# Designing a nanobody against a DUF493 domain-containing protein

The target, a DUF493 domain-containing protein from Bdellovibrionales: MRGSMLKDEELATLKKLLETQYQWPCRYLFKFIVPHNQVPKVKALFPGEDIQLKASRNGNYVGLTVNIHLESADVVIAIYQKASQIKGLISL

The starting nanobody, numbered sequentially along its chain: QVQLVESGGGLVQAGGSLRLSCAASGITFILDLMAWYRQDPGKQRALVARILRNGLTNYDDSVKGRFTISRDNAKNTVHLQMNSLKPEDTAVYYCNAYDYEEVAIYWGQGTQVTVSS

This is the structural model for those sequences.
């Protein structure tokens, strides 16, 4: 969980990994875990996309998987930055 | 049943070092994220450092350059090397892990770190 902006060195490391491990454009797999009450905020990041949901054993958390076609590593990073503003969200 | 077991806490003089370790048992797959949190009396737990399966790390600004997080994916073990310790590093440190397959969040019981001046 992050309550502040991602650090520049963390973003650069992520971008290099995305550019070396993927050929863009391609399908990218996001995995998030959020408190149950934050699910609508995650869905809002991906309008019109199919999102696979699964609940934790006690229902307090939800895992979300989004498989989406994206043009570049920069779009992936922008999505992670927006996601980081969601309270209690963990990006995997 | 998944359990996280911390070790390596204790009393150390300022300027000293400690190495915290946390092992996950009861699991046969690689945990997606492992982390260390700290808790001061009367406060909420705060992130100290985290490390993803792929090795990406994040540190709280107060520990950057002094603490190093590392993990052994095959053993689901995470370590926190704490150097140049200061009295303000005194806290209970908790191991934390996230498992996407079960949508589960695991916590250890905590280990006390006390840094004397």
């Amino acid at each position: 969980m992050r309550g502040s902006m991602l650090k520049d060195e963390e973003l650069a490391t992520l971008k290099k990994l995305l550019e070396t491990q993927y050929q863009w454009p391609c399908r990218y797999l996001f995995k998030f875990i959020v408190p149950h009450n934050q699910v609508p905020k995650v869905k809002a990041l991906f309008p019109g996309e199919d999102i696979q949901l699964k609940a934790s054993r006690n229902g307090n958390y939800v895992g979300l998987t989004v498989n989406i076609h994206l043009e570049s590593a920069d779009v992936v990073i922008a999505i992670y930055q927006k996601a980081s503003q969601i309270k209690g969200l963990i990006s995997l | 049943q998944v359990q996280l077991v911390e070790s390596g806490g204790g009393l150390v003089q300022a300027g000293g070092s400690l190495r915290l370790s946390c092992a996950a048992s009861g699991i046969t797959f690689i945990l997606d994220l492992m982390a260390w949190y700290r808790q001061d009396p009367g406060k909420q737990r705060a992130l100290v450092a985290r490390i993803l399966r792929n090795g990406l790390t994040n540190y709280d600004d107060s520990v950057k350059g002094r603490f190093t997080i590392s993990r052994d994916n095959a053993k689901n073990t995470v370590h926190l090397q704490m150097n140049s310790l200061k009295p303000e590093d005194t806290a209970v440190y908790y191991c934390n892990a996230y498992d996407y397959e079960e949508v589960a969040i695991y916590w250890g019981q905590g280990t006390q770190v006390t840094v004397s001046s």

Every structure and binding effect here comes from predicting and scoring the complex, not from measurement.

## CDR3 and its neighbouring loops

What do N58->L in CDR2 and V103->I in CDR3 do? Predicted affinity is about the same, so the starting nanobody remains the baseline. L58 still rests against target E10 but cannot hydrogen-bond to it. I103 covers the same patch as valine, target K54 to S56 and Y61 to G63, which suggests room for an extra carbon.

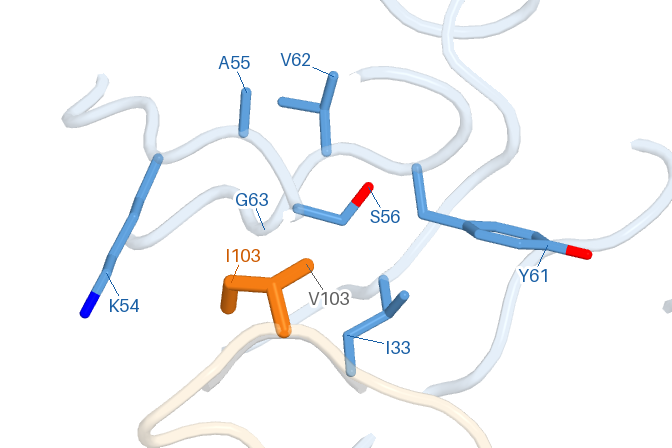
V103->I beside target K54 to S56 and Y61 to G63, with the old side chain gray, the new one orange and the target blue. Dashes in these pictures mark polar contacts in a single prediction; only those that persist from model to model count as bonds in the text.

How do D99->N and E101->R in CDR3 fare? Computed binding goes down. Position 99 still only grazes target I33, and R101 keeps the backbone hydrogen bond to target K54, but binder Y100 loses its hold on that lysine. A more positive loop may sit less comfortably there.

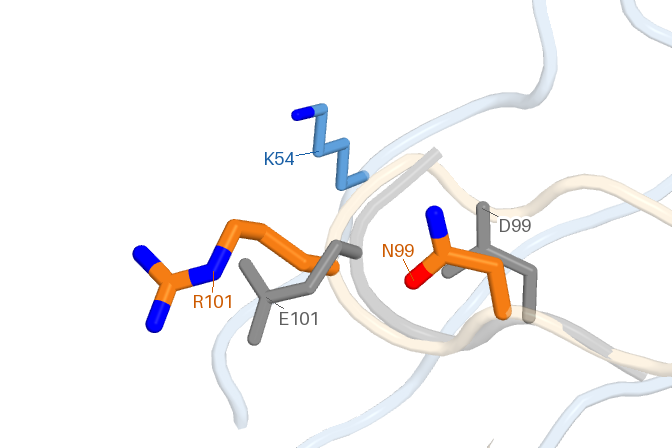
E101->R and D99->N with target K54.

What about L33->F in CDR1 with Y100->D in CDR3? This design scores far below the baseline, and its position on the target becomes uncertain. L33 originally touches target L92, while Y100 lies against target K31, I33, K54, G63, L64 and L92 and hydrogen-bonds to L64 and T65. A short, charged aspartate probably fills that partly greasy site poorly.

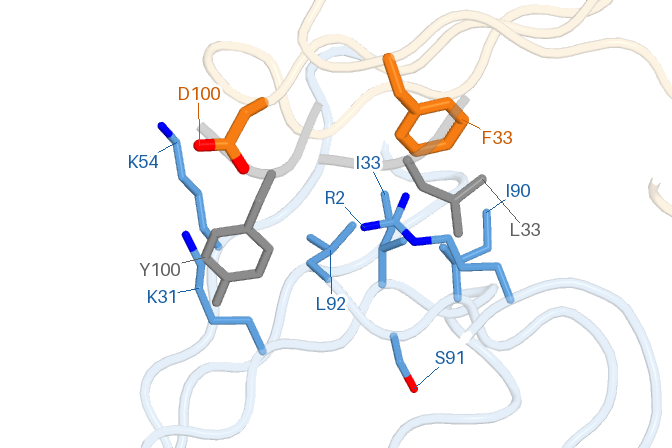
Y100->D and L33->F with target K31, I33, K54 and L92.

And Y59->E in CDR2 with Y100->E? Predicted affinity is much lower, with no reliable placement of the nanobody. Y59 only brushes target K7 and E10, so trading the well-packed Y100 ring for an acid is the likelier cause.

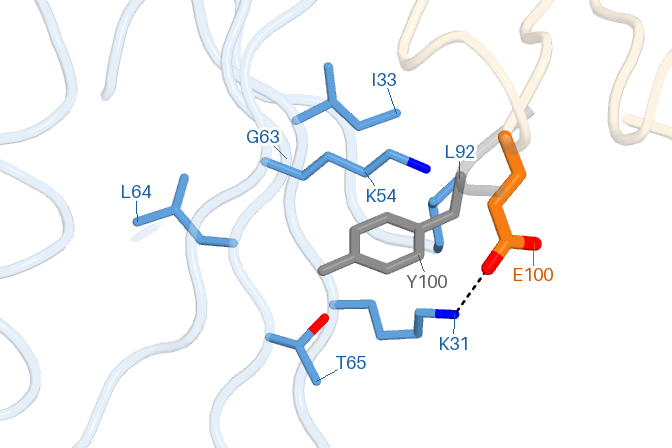
Y100->E among target K31, I33, L64, T65 and L92.

What happens when L33->A, L52->W, Y59->N and Y98->M alter all three loops? By the model, the design is less likely to bind, and its contacts cannot be trusted. In the baseline, L33 and Y98 lean on target L92 and I90 respectively. Disturbing that hydrophobic contact may matter, but no single substitution can be blamed.

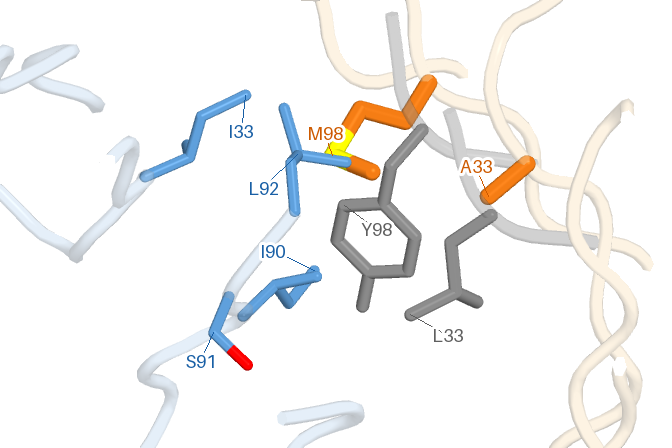
Y98->M and L33->A with target I33, I90, S91 and L92.

Where do L33->I, R50->T, D99->R and I105->F lead? Computed binding drops sharply, and no dependable arrangement emerges. The original L33 and I105 meet target L92 and Y61, while R50 and D99 are marginal to the interface. The contacts do not reveal which change is responsible.

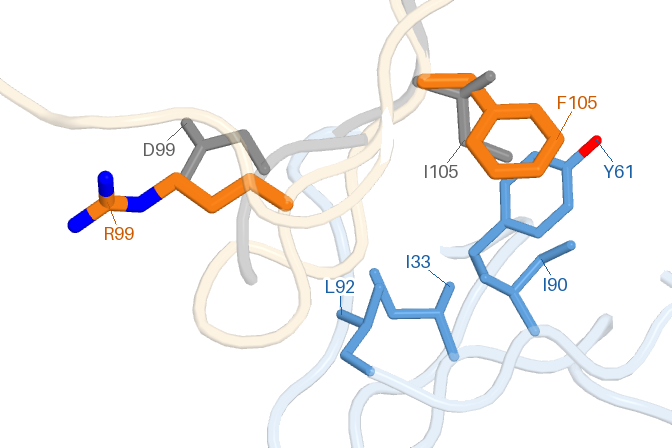
I105->F and D99->R, laid onto the baseline's pose, with target I33, Y61, I90 and L92.

## CDR2 and the target's N-terminal helix

What do L52->R and T57->I in CDR2 change? They are predicted to stabilize the complex, and this design becomes the baseline. Leucine hardly reaches target S91, whereas the longer, polar arginine hydrogen-bonds to its backbone. Position 57 gives up a faint contact with target E10. The new bond is a plausible explanation, though the substitutions arrive together.

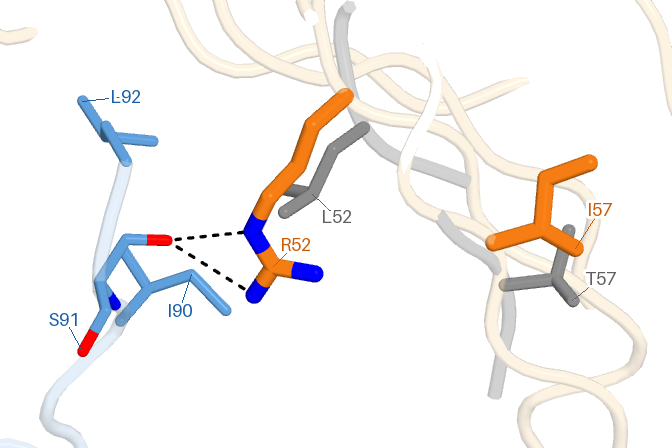
L52->R and T57->I with target I90, S91 and L92.

Further along the loop, what follows from N58->A and Y59->H? Predicted affinity is higher, and both are carried forward. A58 gives up asparagine's hydrogen bond to target E10 and nestles against K7 and E10, while the H59 backbone bonds to target E9.

Binder R50 and R52 now form salt bridges with target E10, and R50 also bonds to the target's M5 backbone. The small alanine may let the arginines reach that acid, apparently outweighing the lost salt bridges from framework D61 and K64 to target K7 and E9.

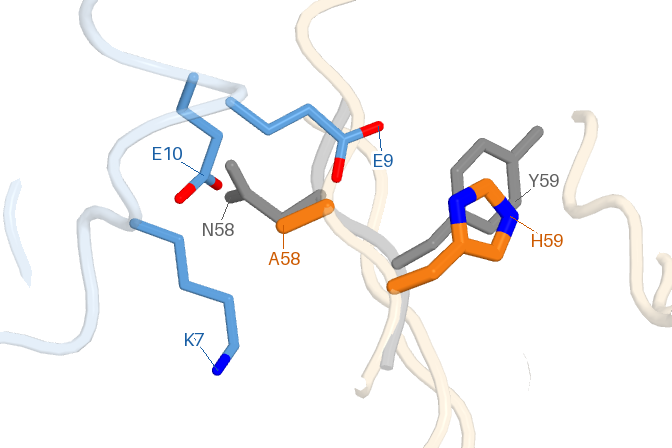
N58->A and Y59->H beside target K7, E9 and E10.

## Around the target's strands and C-terminus

How does the complex respond to L33->F in CDR1 and I105->V in CDR3? Computed binding falls steeply. F33 exchanges target L92 for S4 and I90, while V105 stays against target Y61. Elsewhere, binder D32 loses a salt bridge to target K31 and binder Y100 parts from target K54, so the cost may lie in displaced neighbours.

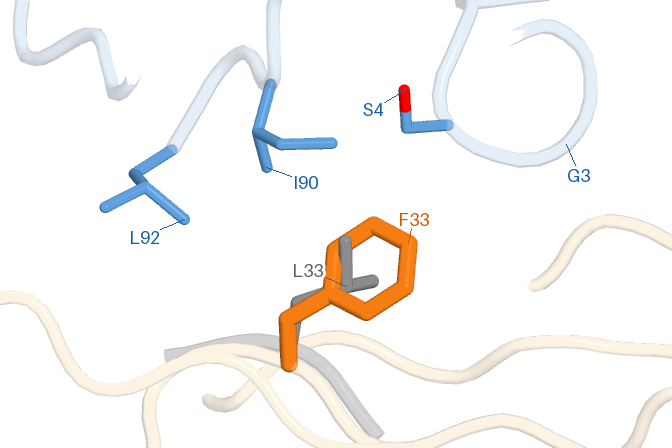
L33->F with target G3, S4, I90 and L92.

What comes of D32->V in CDR1 and E101->Q in CDR3? The model finds this design far less likely to bind and cannot place it reliably. D32 pairs with target K31 and touches L92, and valine cannot supply that charge. Because E101 bonds to target K54 through its backbone, which glutamine retains, the lost aspartate is the stronger suspect.

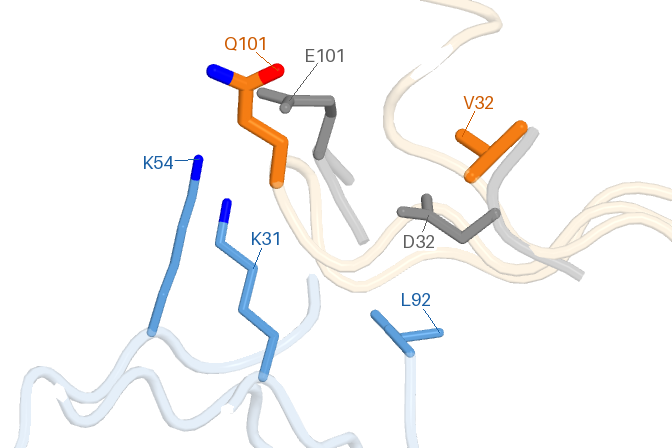
D32->V and E101->Q with target K31, K54 and L92.

What if the CDR3 tyrosines change through Y98->F and Y100->E? The result scores far below the baseline. F98 keeps target I90 and adds I33 and L92. E100, however, abandons most of the tyrosine's site and forms a salt bridge with target K31, while binder D32 loses its own. The acids may be competing for one lysine.

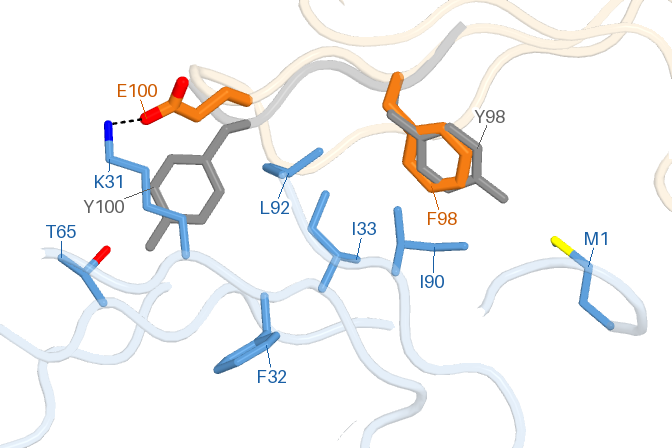
Y100->E and Y98->F with target K31, I33, I90 and L92.

Do the isomer swaps I57->L in CDR2 and I105->L in CDR3 matter? Yes, predicted affinity is much lower. Position 57 remains at the fringe of target E9 and E10, while L105 only skims target Y61, against which isoleucine sits closely. These modest shifts do not explain so large a drop.

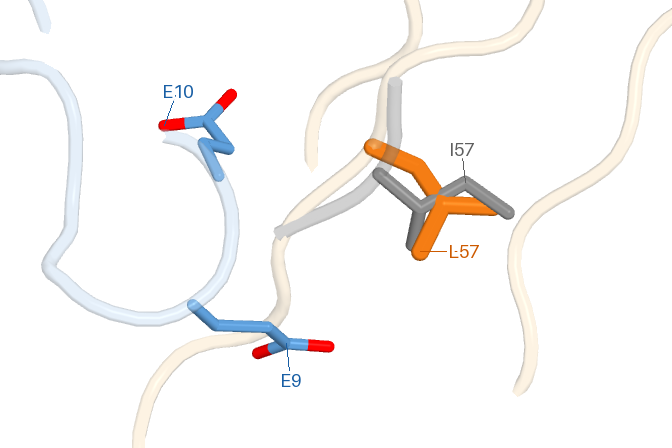
I57->L near target E9 and E10.

## Across the helix and the strands

What is the effect of R52->L in CDR2 with Y100->W in CDR3? Computed binding goes down. L52 loses the salt bridge to target E10 and the hydrogen bond to S91. W100 covers the tyrosine's site but lacks its hydrogen bonds to target L64 and T65. Either loss could contribute.

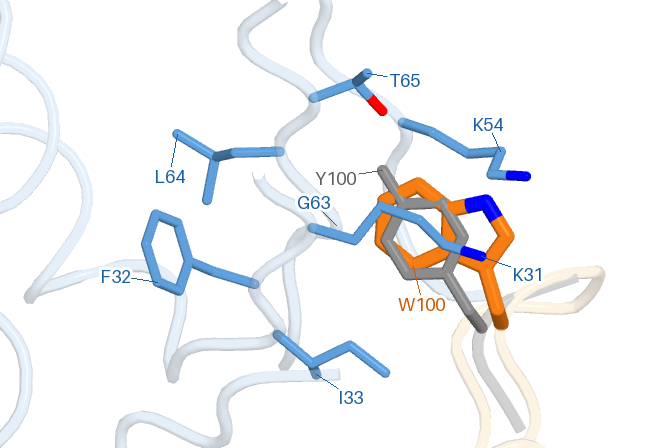
Y100->W among target K31, I33, K54, L64 and T65.

And when R52->L comes with R50->G instead? The pair is predicted to destabilize the complex greatly. Neither position now forms a salt bridge with target E10, and the bonds to the target's M5 and S91 backbones vanish. L52 settles against target L92, which seems poor compensation for that polar network.

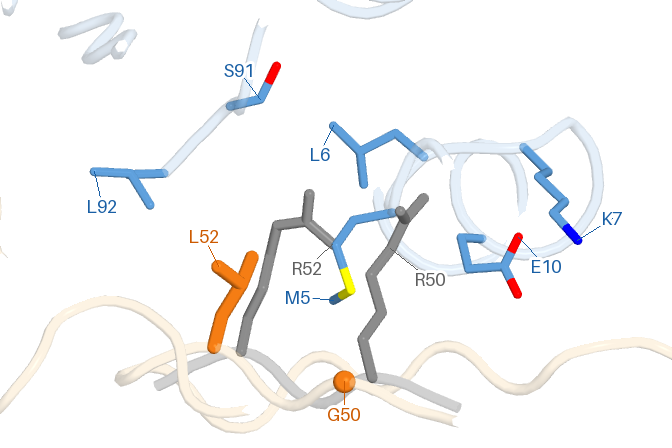
R52->L and R50->G with target M5, E10, S91 and L92.

How do L33->F, Y98->P, Y100->M and I105->V behave together in CDR1 and CDR3? Predicted affinity is higher, making this the new baseline. M100 gives up the tyrosine's hydrogen bonds, but its flexible, nonpolar chain still fits against target K31, I33, G63, L64 and L92. Position 98 moves from target I90 to L92, F33 takes up target S4 and I90, and position 105 leaves target Y61 for M1.

L33->F and I105->V alone score far below the same baseline, so the substitutions at 98 and 100 jointly make the difference. Perhaps the compact proline frees room for F33 beside target I90.

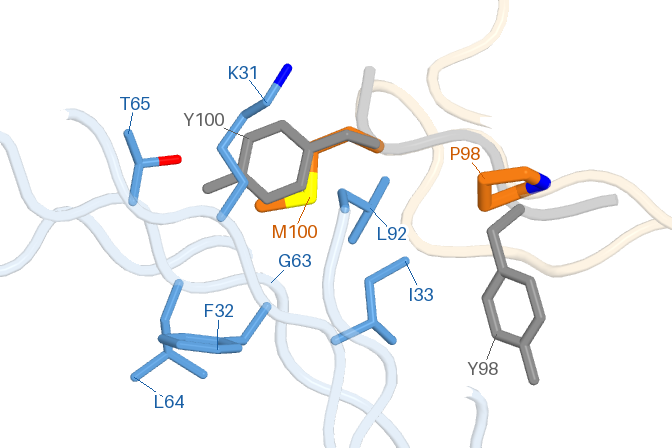
Y100->M and Y98->P with target K31, I33, G63, L64 and L92.

What do R50->Y and A58->S in CDR2 bring, alongside A104->G and V105->I in CDR3? Computed binding falls a long way. Y50 and S58 hydrogen-bond to target E10, but R50's salt bridge and its bonds to target S4 and M5 are gone. G104 stays peripheral, I105 meets target Y61 and I90, and binder F33 loses target S4 and I90. Neutral hydrogen bonds seem not to replace the arginine.

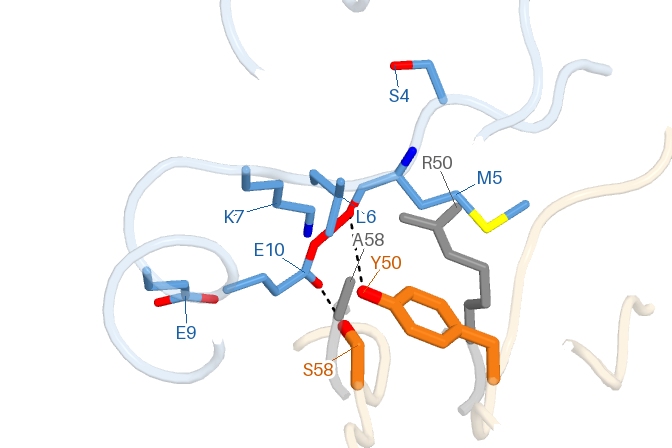
R50->Y and A58->S with target S4, M5, K7 and E10.

What about D32->E and F33->W in CDR1 with R50->D and A58->R in CDR2? By the model, this design is far less likely to bind. E32 loses the salt bridge to target K31, and W33 keeps target I90 but not S4. D50 makes no lasting contact, and binder R52 also loses its salt bridge to target E10. R58 touches that glutamate but lies close to target R2, where like charges probably repel.

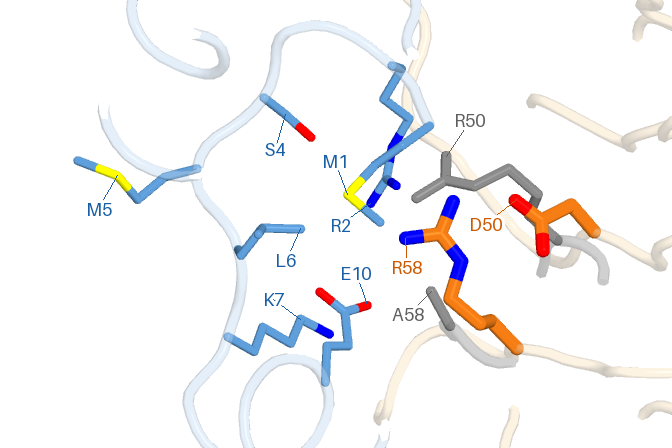
A58->R and R50->D with target R2, S4, M5 and E10.

## The whole interface

The best design carries L33->F, L52->R, T57->I, N58->A, Y59->H, Y98->P, Y100->M and I105->V. It scores far above the starting nanobody, and its interface is predicted with confidence.

Its sequence is: QVQLVESGGGLVQAGGSLRLSCAASGITFILDFMAWYRQDPGKQRALVARIRRNGLIAHDDSVKGRFTISRDNAKNTVHLQMNSLKPEDTAVYYCNAPDMEEVAVYWGQGTQVTVSS

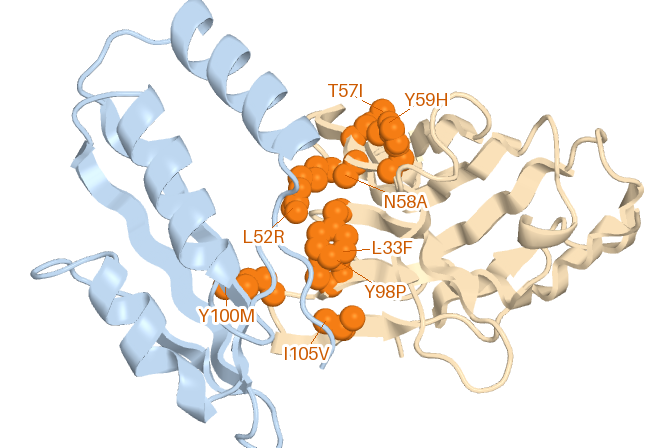
The final complex, with the target pale blue, the binder pale orange and side chains that differ from the start as orange spheres.

At the target's helix, the predictions favor positive charge around E10: arginines at binder positions 50 and 52, which also bond to target backbone, and a small alanine at 58. In CDR1, they favor an aspartate at 32 to pair with target K31.

On the target's strands, they favor hydrophobic side chains: methionine or tyrosine at binder position 100, and valine or isoleucine at 103. Binder positions 33 and 98 cover target I90 and L92 and appear to need choosing with their neighbours, since F33 and V105 score well only alongside P98 and M100.

Designs with an acid at 100, or without D32, R50 or an established R52, consistently have lower predicted affinity. Those changes always come with other substitutions, but they are the ones the predictions most suggest avoiding.